Substitutions in a minibinder against a Leptospira DUF1564 family protein

The target is a DUF1564 family protein from Leptospira.

Target sequence: MEEKFVQYLIRKKVLRRIDLRVSSDLSLLWDFAVRKTGDPKFLYSHLLQSYRIRKVGGRLSQWEFRKFARNDSRKRICVDFRDYWESACLAYGHGTSVSGFMNALLELEKDRLSRPSALFGLDRVA

Starting binder sequence: DRLFRFFVRVAKTLKRMLRELRSRGGKSAEEEEEEAILEELLSSLIELARRYFSKDRFREFLEELA

Modelled complex:
């Protein structure tokens, strides 16, 4: 079971682009936040950092993760491979898809990302 | 607890896959690349475990992989 997951991750290293599904009600927020960061990969990284900084692991254990219909948005993005692996491990560890996981983080960051002058990269340098 | 157990299972799977590749003679270039990717995945997973689990849980994670 985990071997198929690992083989999937290996195949994703070869691909530079992923298809991230975004619920229709969050799609405009995603696009707005991408404009502020300048590149989808920075928003992706920010959302992962929010998981750790906001300590939302407990909240996500009880979260009802979204399912995606054919007409939900598909964002074709290039992301750092290490970020993709991190999100995949966290998503599957929480029992959801990468898209489900990232939509949950996007929803939890909604208010912060809606502000015109939102700040990113709140993690301290170690 | 679900996340911790998943990380342990994935780490054990990575170690097993690496052991199997390393025991082979005359690996192809594709197999050498796969070995390098598996090593990177395992290293990354250990760093993620260090990042996301308490000091005691991370020690337990490492003990499970010993």
């Amino acid at each position: 079971m985990e071997e198929k997951f690992v083989q999937y991750l290996i195949r994703k290293k070869v691909l530079r682009r992923i298809d991230l599904r975004v619920s229709s009600d969050l799609s405009l927020l995603w696009d707005f936040a991408v404009r502020k960061t300048g590149d989808p990969k920075f928003l992706y990284s920010h959302l992962l950092q929010s998981y750790r900084i906001r300590k939302v692991g407990g909240r996500l254990s009880q979260w009802e993760f979204r399912k995606f219909a054919r007409n939900d948005s598909r964002k074709r993005i290039c992301v750092d491979f290490r970020d993709y692996w991190e999100s995949a491990c966290l998503a599957y560890g929480h029992g959801t898809s990468v898209s489900g996981f990232m939509n949950a983080l996007l929803e939890l960051e909604k208010d912060r990302l809606s502000r015109p002058s939102a700040l990113f990269g709140l993690d301290r340098v170690a | 607890d679900r996340l911790f157990r998943f990380f342990v299972r994935v780490a054990k799977t990575l170690k097993r896959m690496l052991r199997e590749l390393r025991s082979r003679g005359g690996k192809s270039a594709e197999e050498e690349e796969e070995e390098a990717i598996l090593e990177e995945l395992l290293s990354s997973l250990i760093e993620l475990a260090r990042r996301y689990f308490s000091k005691d849980r991370f020690r337990e994670f490492l003990e499970e992989l010993a």

Every structure and outcome here is a computed prediction, not a measurement.

In round 1, what does F6L+S44G do, given that binder F6 rests against target F5, C89, Y92 and G93, while binder S44 hydrogen-bonds to target R82 and touches W85? The pair is predicted to bind worse and is dropped. The leucine keeps only target Y92, and the glycine loses the hydrogen bond. Either loss could be responsible.

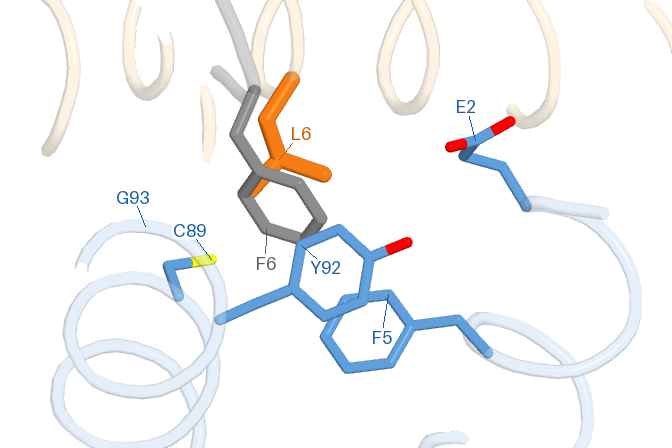
F6L with target F5, C89, Y92 and G93, showing the old side chain in gray, the new one in orange and target residues in blue. In every panel, a dashed line is a polar contact in that particular model; some don't hold up in repeat predictions, and the text doesn't count them.

Binder R2 grazes target G93, H94 and G95, and binder L38 lies against target I10. How does R2I+L38W fare? It is predicted to bind far more weakly and is discarded. The tryptophan still meets target I10, but binder I37 and E40 both lose target K13, suggesting that the bulky ring displaces its neighbors.

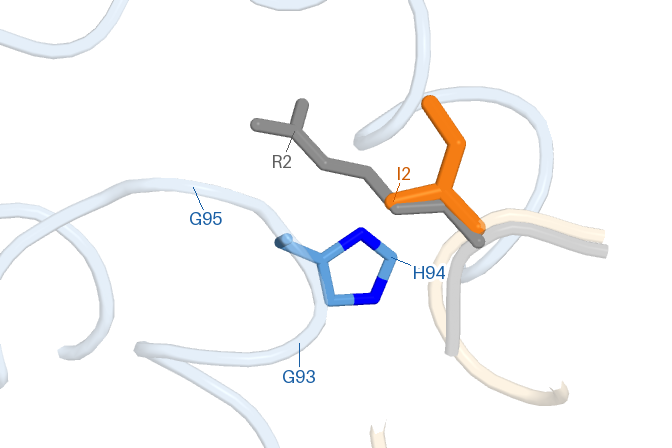
R2I with target G93, H94 and G95.

What about R2K+F6W+R51E? Besides the peripheral R2 and the well-surrounded F6, this replaces binder R51, which forms a salt bridge with target E86 but lies against the positive target R52. The trio is predicted to destabilize the complex and is not kept. The lysine remains peripheral, and the tryptophan hydrogen-bonds to the backbone of target C89. The glutamate pairs with target R52 but sits near E86, perhaps trading one repulsion for another.

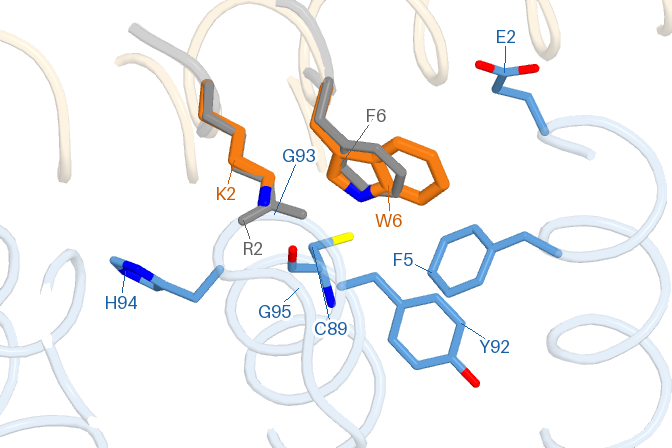
F6W+R2K with target F5, C89, Y92, G93 and H94.

Binder L3 touches target L90 and G93, and binder L41 touches target L9 and W85. What follows from L3F+L41A? The change is predicted to be harmful, so the starting design stays. The phenylalanine adds target H94, but the alanine no longer reaches target L9 and may leave the interface underfilled.

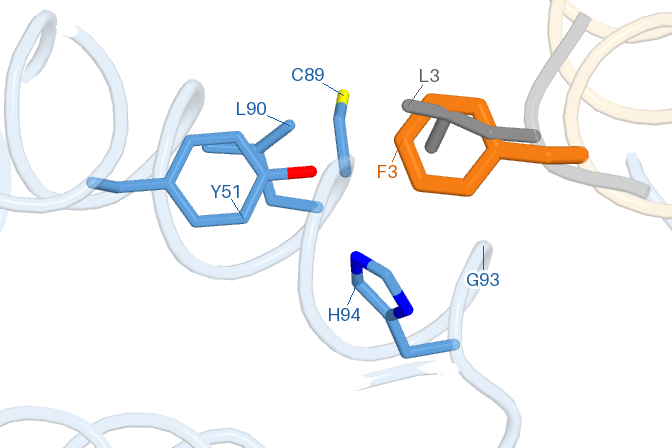
L3F with target L90, G93 and H94.

How does R2H+M17L+L48V compare, when binder R2 only skims the target, M17 covers target E3 and V6, and binder L48 meets target E86? It is predicted to bind much worse and is set aside. The histidine has no lasting contact, the leucine loses target E3, and the valine retains E86. These small changes do not explain so large an effect.

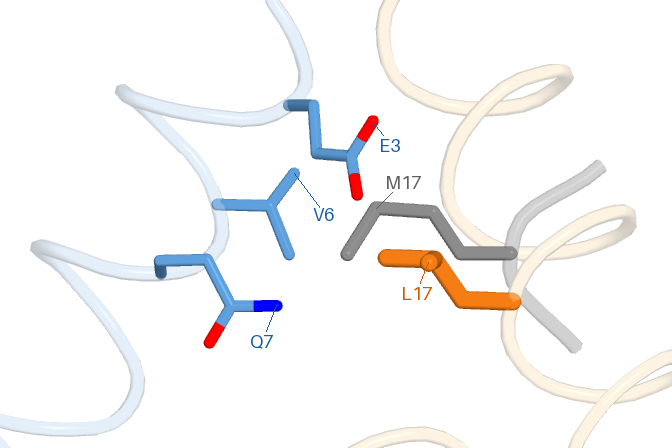
M17L with target E3, V6 and Q7.

Round 6 tries R2S+V10H, changing the binder's peripheral arginine and a valine that sits against target F5. What happens? The pair is predicted to be strongly deleterious and is rejected. The serine hydrogen-bonds to the backbone of target G93, but the histidine loses target F5 and only brushes W85. A polar ring probably suits this hydrophobic spot poorly.

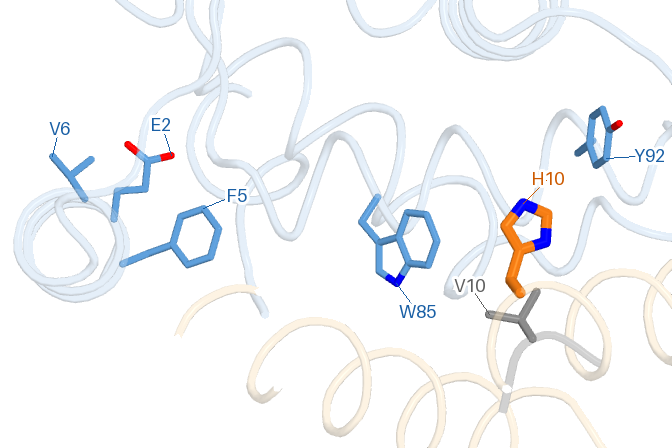
V10H with target F5, V6 and W85.

Binder R9 forms a salt bridge with target E2, and binder Y52 contacts target Y51, R52 and L90 while hydrogen-bonding to E86. What does R2Q+R9H+Y52F do, changing both along with the peripheral R2? It is predicted to bind far worse and is dropped. No reliable bound arrangement emerges, so the new contacts are unknown. Losing the tyrosine hydroxyl or the charge at position 9 may contribute.

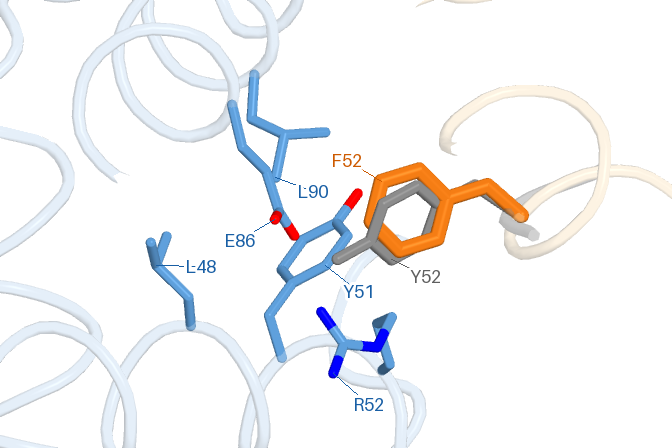
Y52F with target Y51, R52, E86 and L90.

What of R2Q+L41M, where the arginine skims target G93, H94 and G95 and the leucine meets target L9 and W85? This pair is predicted to bind more tightly and becomes the best design so far. The glutamine stays peripheral. The methionine contacts target V6, F81 and W85, with a hydrogen bond from its backbone to W85, and binder V10 and L14 now reach that tryptophan too. A flexible side chain may let this hydrophobic cluster settle, though neither substitution is tested alone.

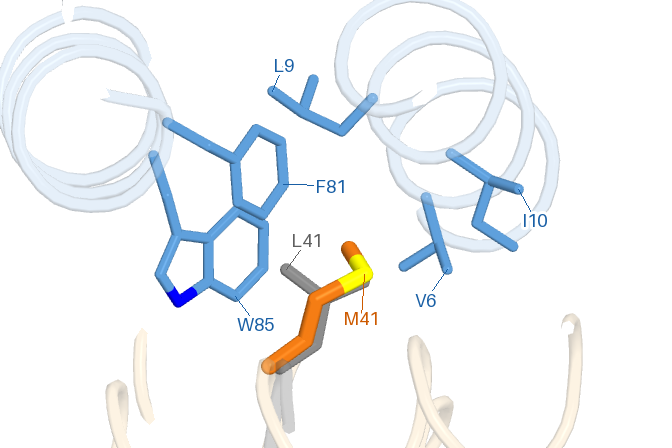
L41M with target V6, L9, F81 and W85.

In this new background, binder L38 touches target I10 and binder E40 pairs with target K13. How does L38T+E40G fare? It is predicted to destabilize the complex greatly and is discarded. The binder cannot be placed with confidence. Plausibly it suffers from losing hydrophobic surface and a charge, and glycine may also weaken its second helix.

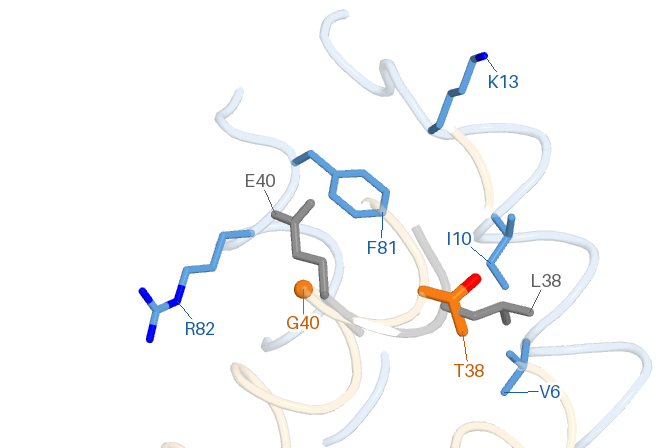
L38T+E40G with target I10, K13 and R82.

What does Q2L+I37W+Y52N bring, with binder Q2 at the rim, I37 against target I10 and K13, and binder Y52 hydrogen-bonded to target E86? Binding is predicted to be much weaker, and nothing is kept. The leucine merely grazes target G93, the tryptophan keeps only K13, and the asparagine keeps only Y51. Asparagine seems too short to replace tyrosine, although binder E40 also loses its salt bridge.

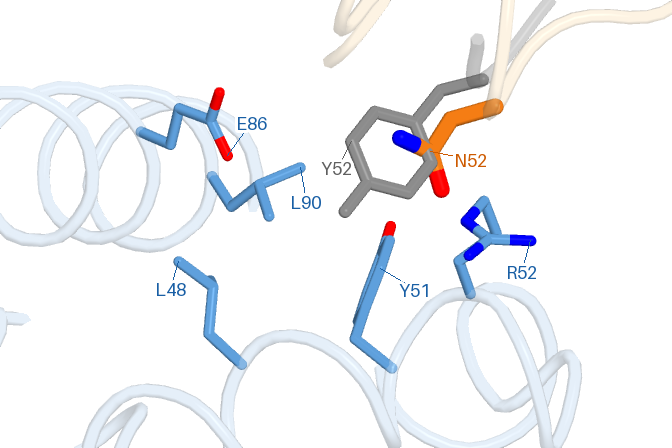
Y52N with target Y51, R52, E86 and L90.

Binder S44 now only brushes target R82 and W85, while binder L48 meets target E86. What is the effect of S44V+L48Y? It is predicted to be very harmful and is rejected. The valine settles against target R82 and W85, and the tyrosine touches W85 and E86 and hydrogen-bonds to the R82 backbone. Binder L45 loses target C89, but the contacts offer no clear explanation.

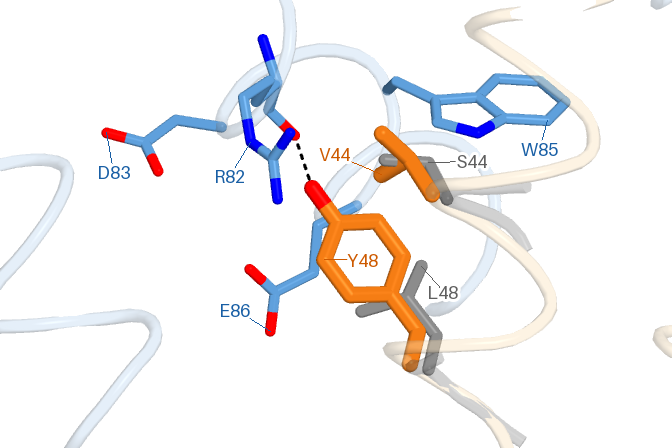
S44V+L48Y with target R82, W85 and E86.

How does I37D+M41Y turn out, replacing an isoleucine on target I10 and K13 and a methionine among target V6, F81 and W85? It is predicted to bind far worse than the best design so far and is dropped. The aspartate forms a salt bridge with target K13 but gives up I10, and the tyrosine shifts from V6 toward I10 and K13. The new charge pair may not repay the disturbed hydrophobic fit.

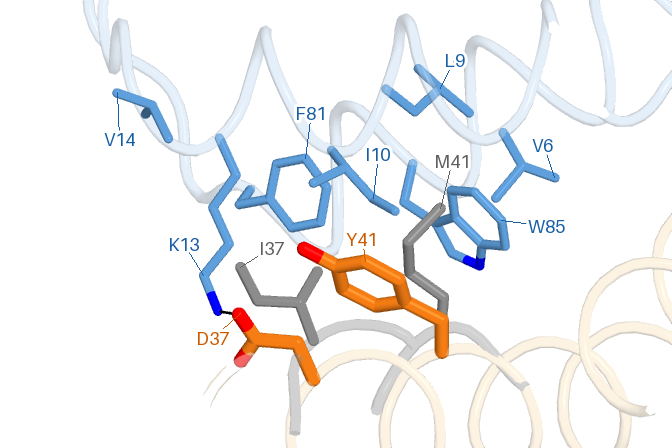
I37D+M41Y with target V6, I10, K13, F81 and W85.

Round 13 tries E20R+S44I+L48N. The glutamate has no stable partner, the serine skims target R82 and W85, and the leucine touches target E86. What results? The set is predicted to stabilize the complex, and all three substitutions carry forward. Binder R20 takes over from R16 in pairing with target E3, the isoleucine rests on target R82 and W85, and the asparagine keeps E86. Binder E47 also gains a salt bridge with target R82. Packing and charge pairing may both contribute.

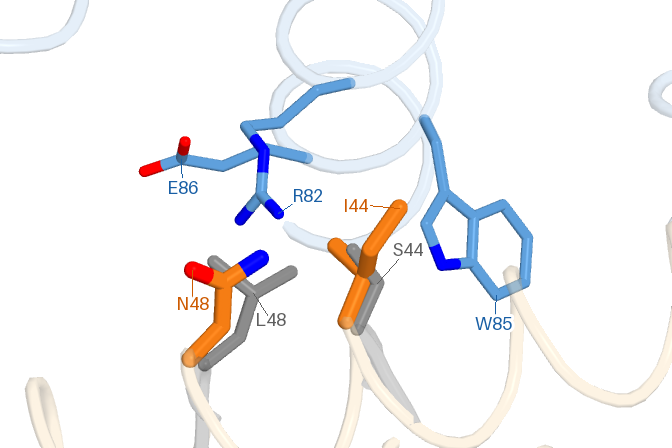
S44I+L48N with target R82, W85 and E86.

What does F6Y+Y52W do to the binder rings that lie on target F5, C89, Y92 and G93 and on target Y51, R52, E86 and L90, respectively? It is predicted to be highly deleterious and is not kept. The new tyrosine loses target F5, and the tryptophan loses L90 and E86, including the hydrogen bond. Being aromatic is apparently not enough at one or both sites.

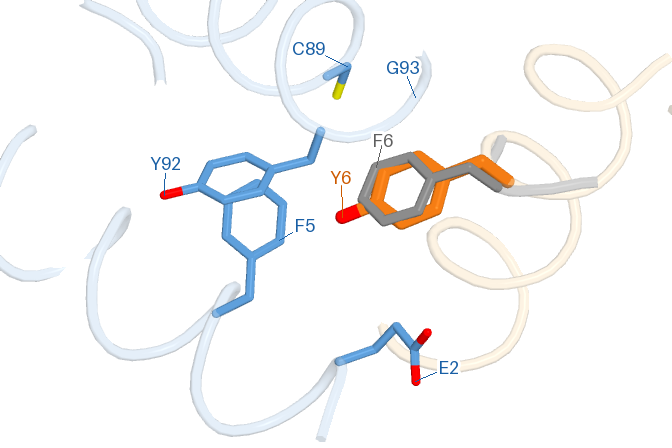
F6Y with target F5, C89, Y92 and G93.

And F6I+M41Y, which replaces that same phenylalanine and the methionine now against target F81 and W85? It is predicted to bind much more weakly, leaving the best design so far unchanged. The isoleucine loses target F5 and C89, while the tyrosine adds L9, I10 and K13. An underfilled site at binder position 6 or crowding at 41 could outweigh those gains.

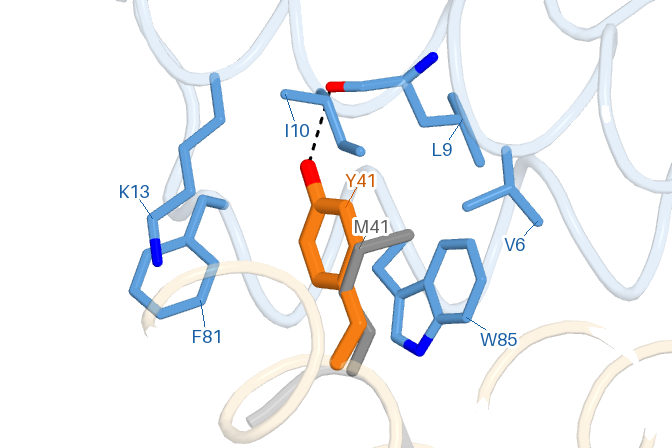
M41Y with target L9, I10, K13, F81 and W85.

Binder E33 makes no lasting target contact, and binder R51 still lies by target R52 and E86. How does E33M+R51I fare? It is predicted to be beneficial and is kept. The methionine just brushes target V14. The isoleucine rests on target R52 without the E86 salt bridge, and binder Y52 gains target K55. An uncharged residue may avoid the repulsion that both arginine and glutamate meet here, though E33M could share the credit.

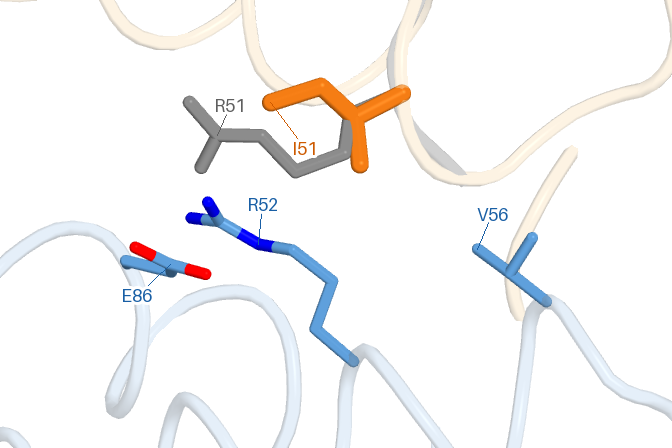
R51I with target R52, V56 and E86.

The best design overall carries R2Q+E20R+E33M+L41M+S44I+L48N+R51I and is predicted to bind far better than the start, with a confidently modelled interface.

Final binder sequence: DQLFRFFVRVAKTLKRMLRRLRSRGGKSAEEEMEEAILEEMLSILIENARIYFSKDRFREFLEELA

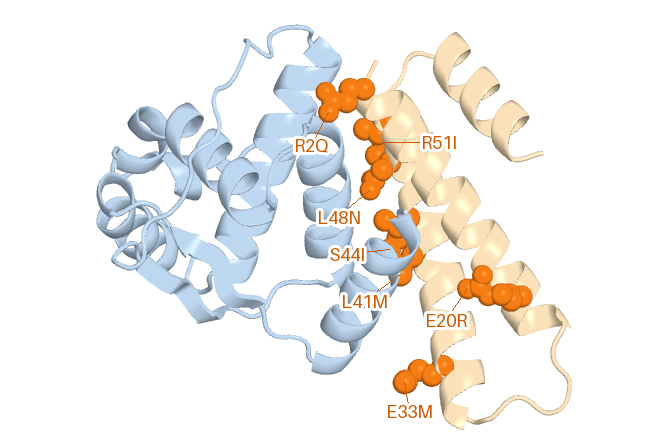
The final complex, with the target in pale blue, the binder in pale orange and side chains that differ from the start as orange spheres.

The predictions favor a hydrophobic face spread over two binder helices. On the first, phenylalanine at 6 fits among target F5, C89 and Y92, supported by binder L3, F7, V10, L14 and M17. On the second, flexible methionine at 41 and isoleucine at 44 meet target W85, aliphatic residues at 37 and 38 cover target I10, and tyrosine at 52 combines broad packing with a hydrogen bond to target E86. Around this face, they favor binder R9, R20 and E40 opposite target E2, E3 and K13, with uncharged binder N48 and I51 beside target E86 and R52.

The predictions disfavor designs that replace binder F6 or Y52, put alanine or tyrosine at 41, place polar residues at 10, 37 or 38, add bulky rings at 37, 38 or 48, or introduce glycine into the second helix. Because substitutions always come in groups, each preference for a single position remains an inference.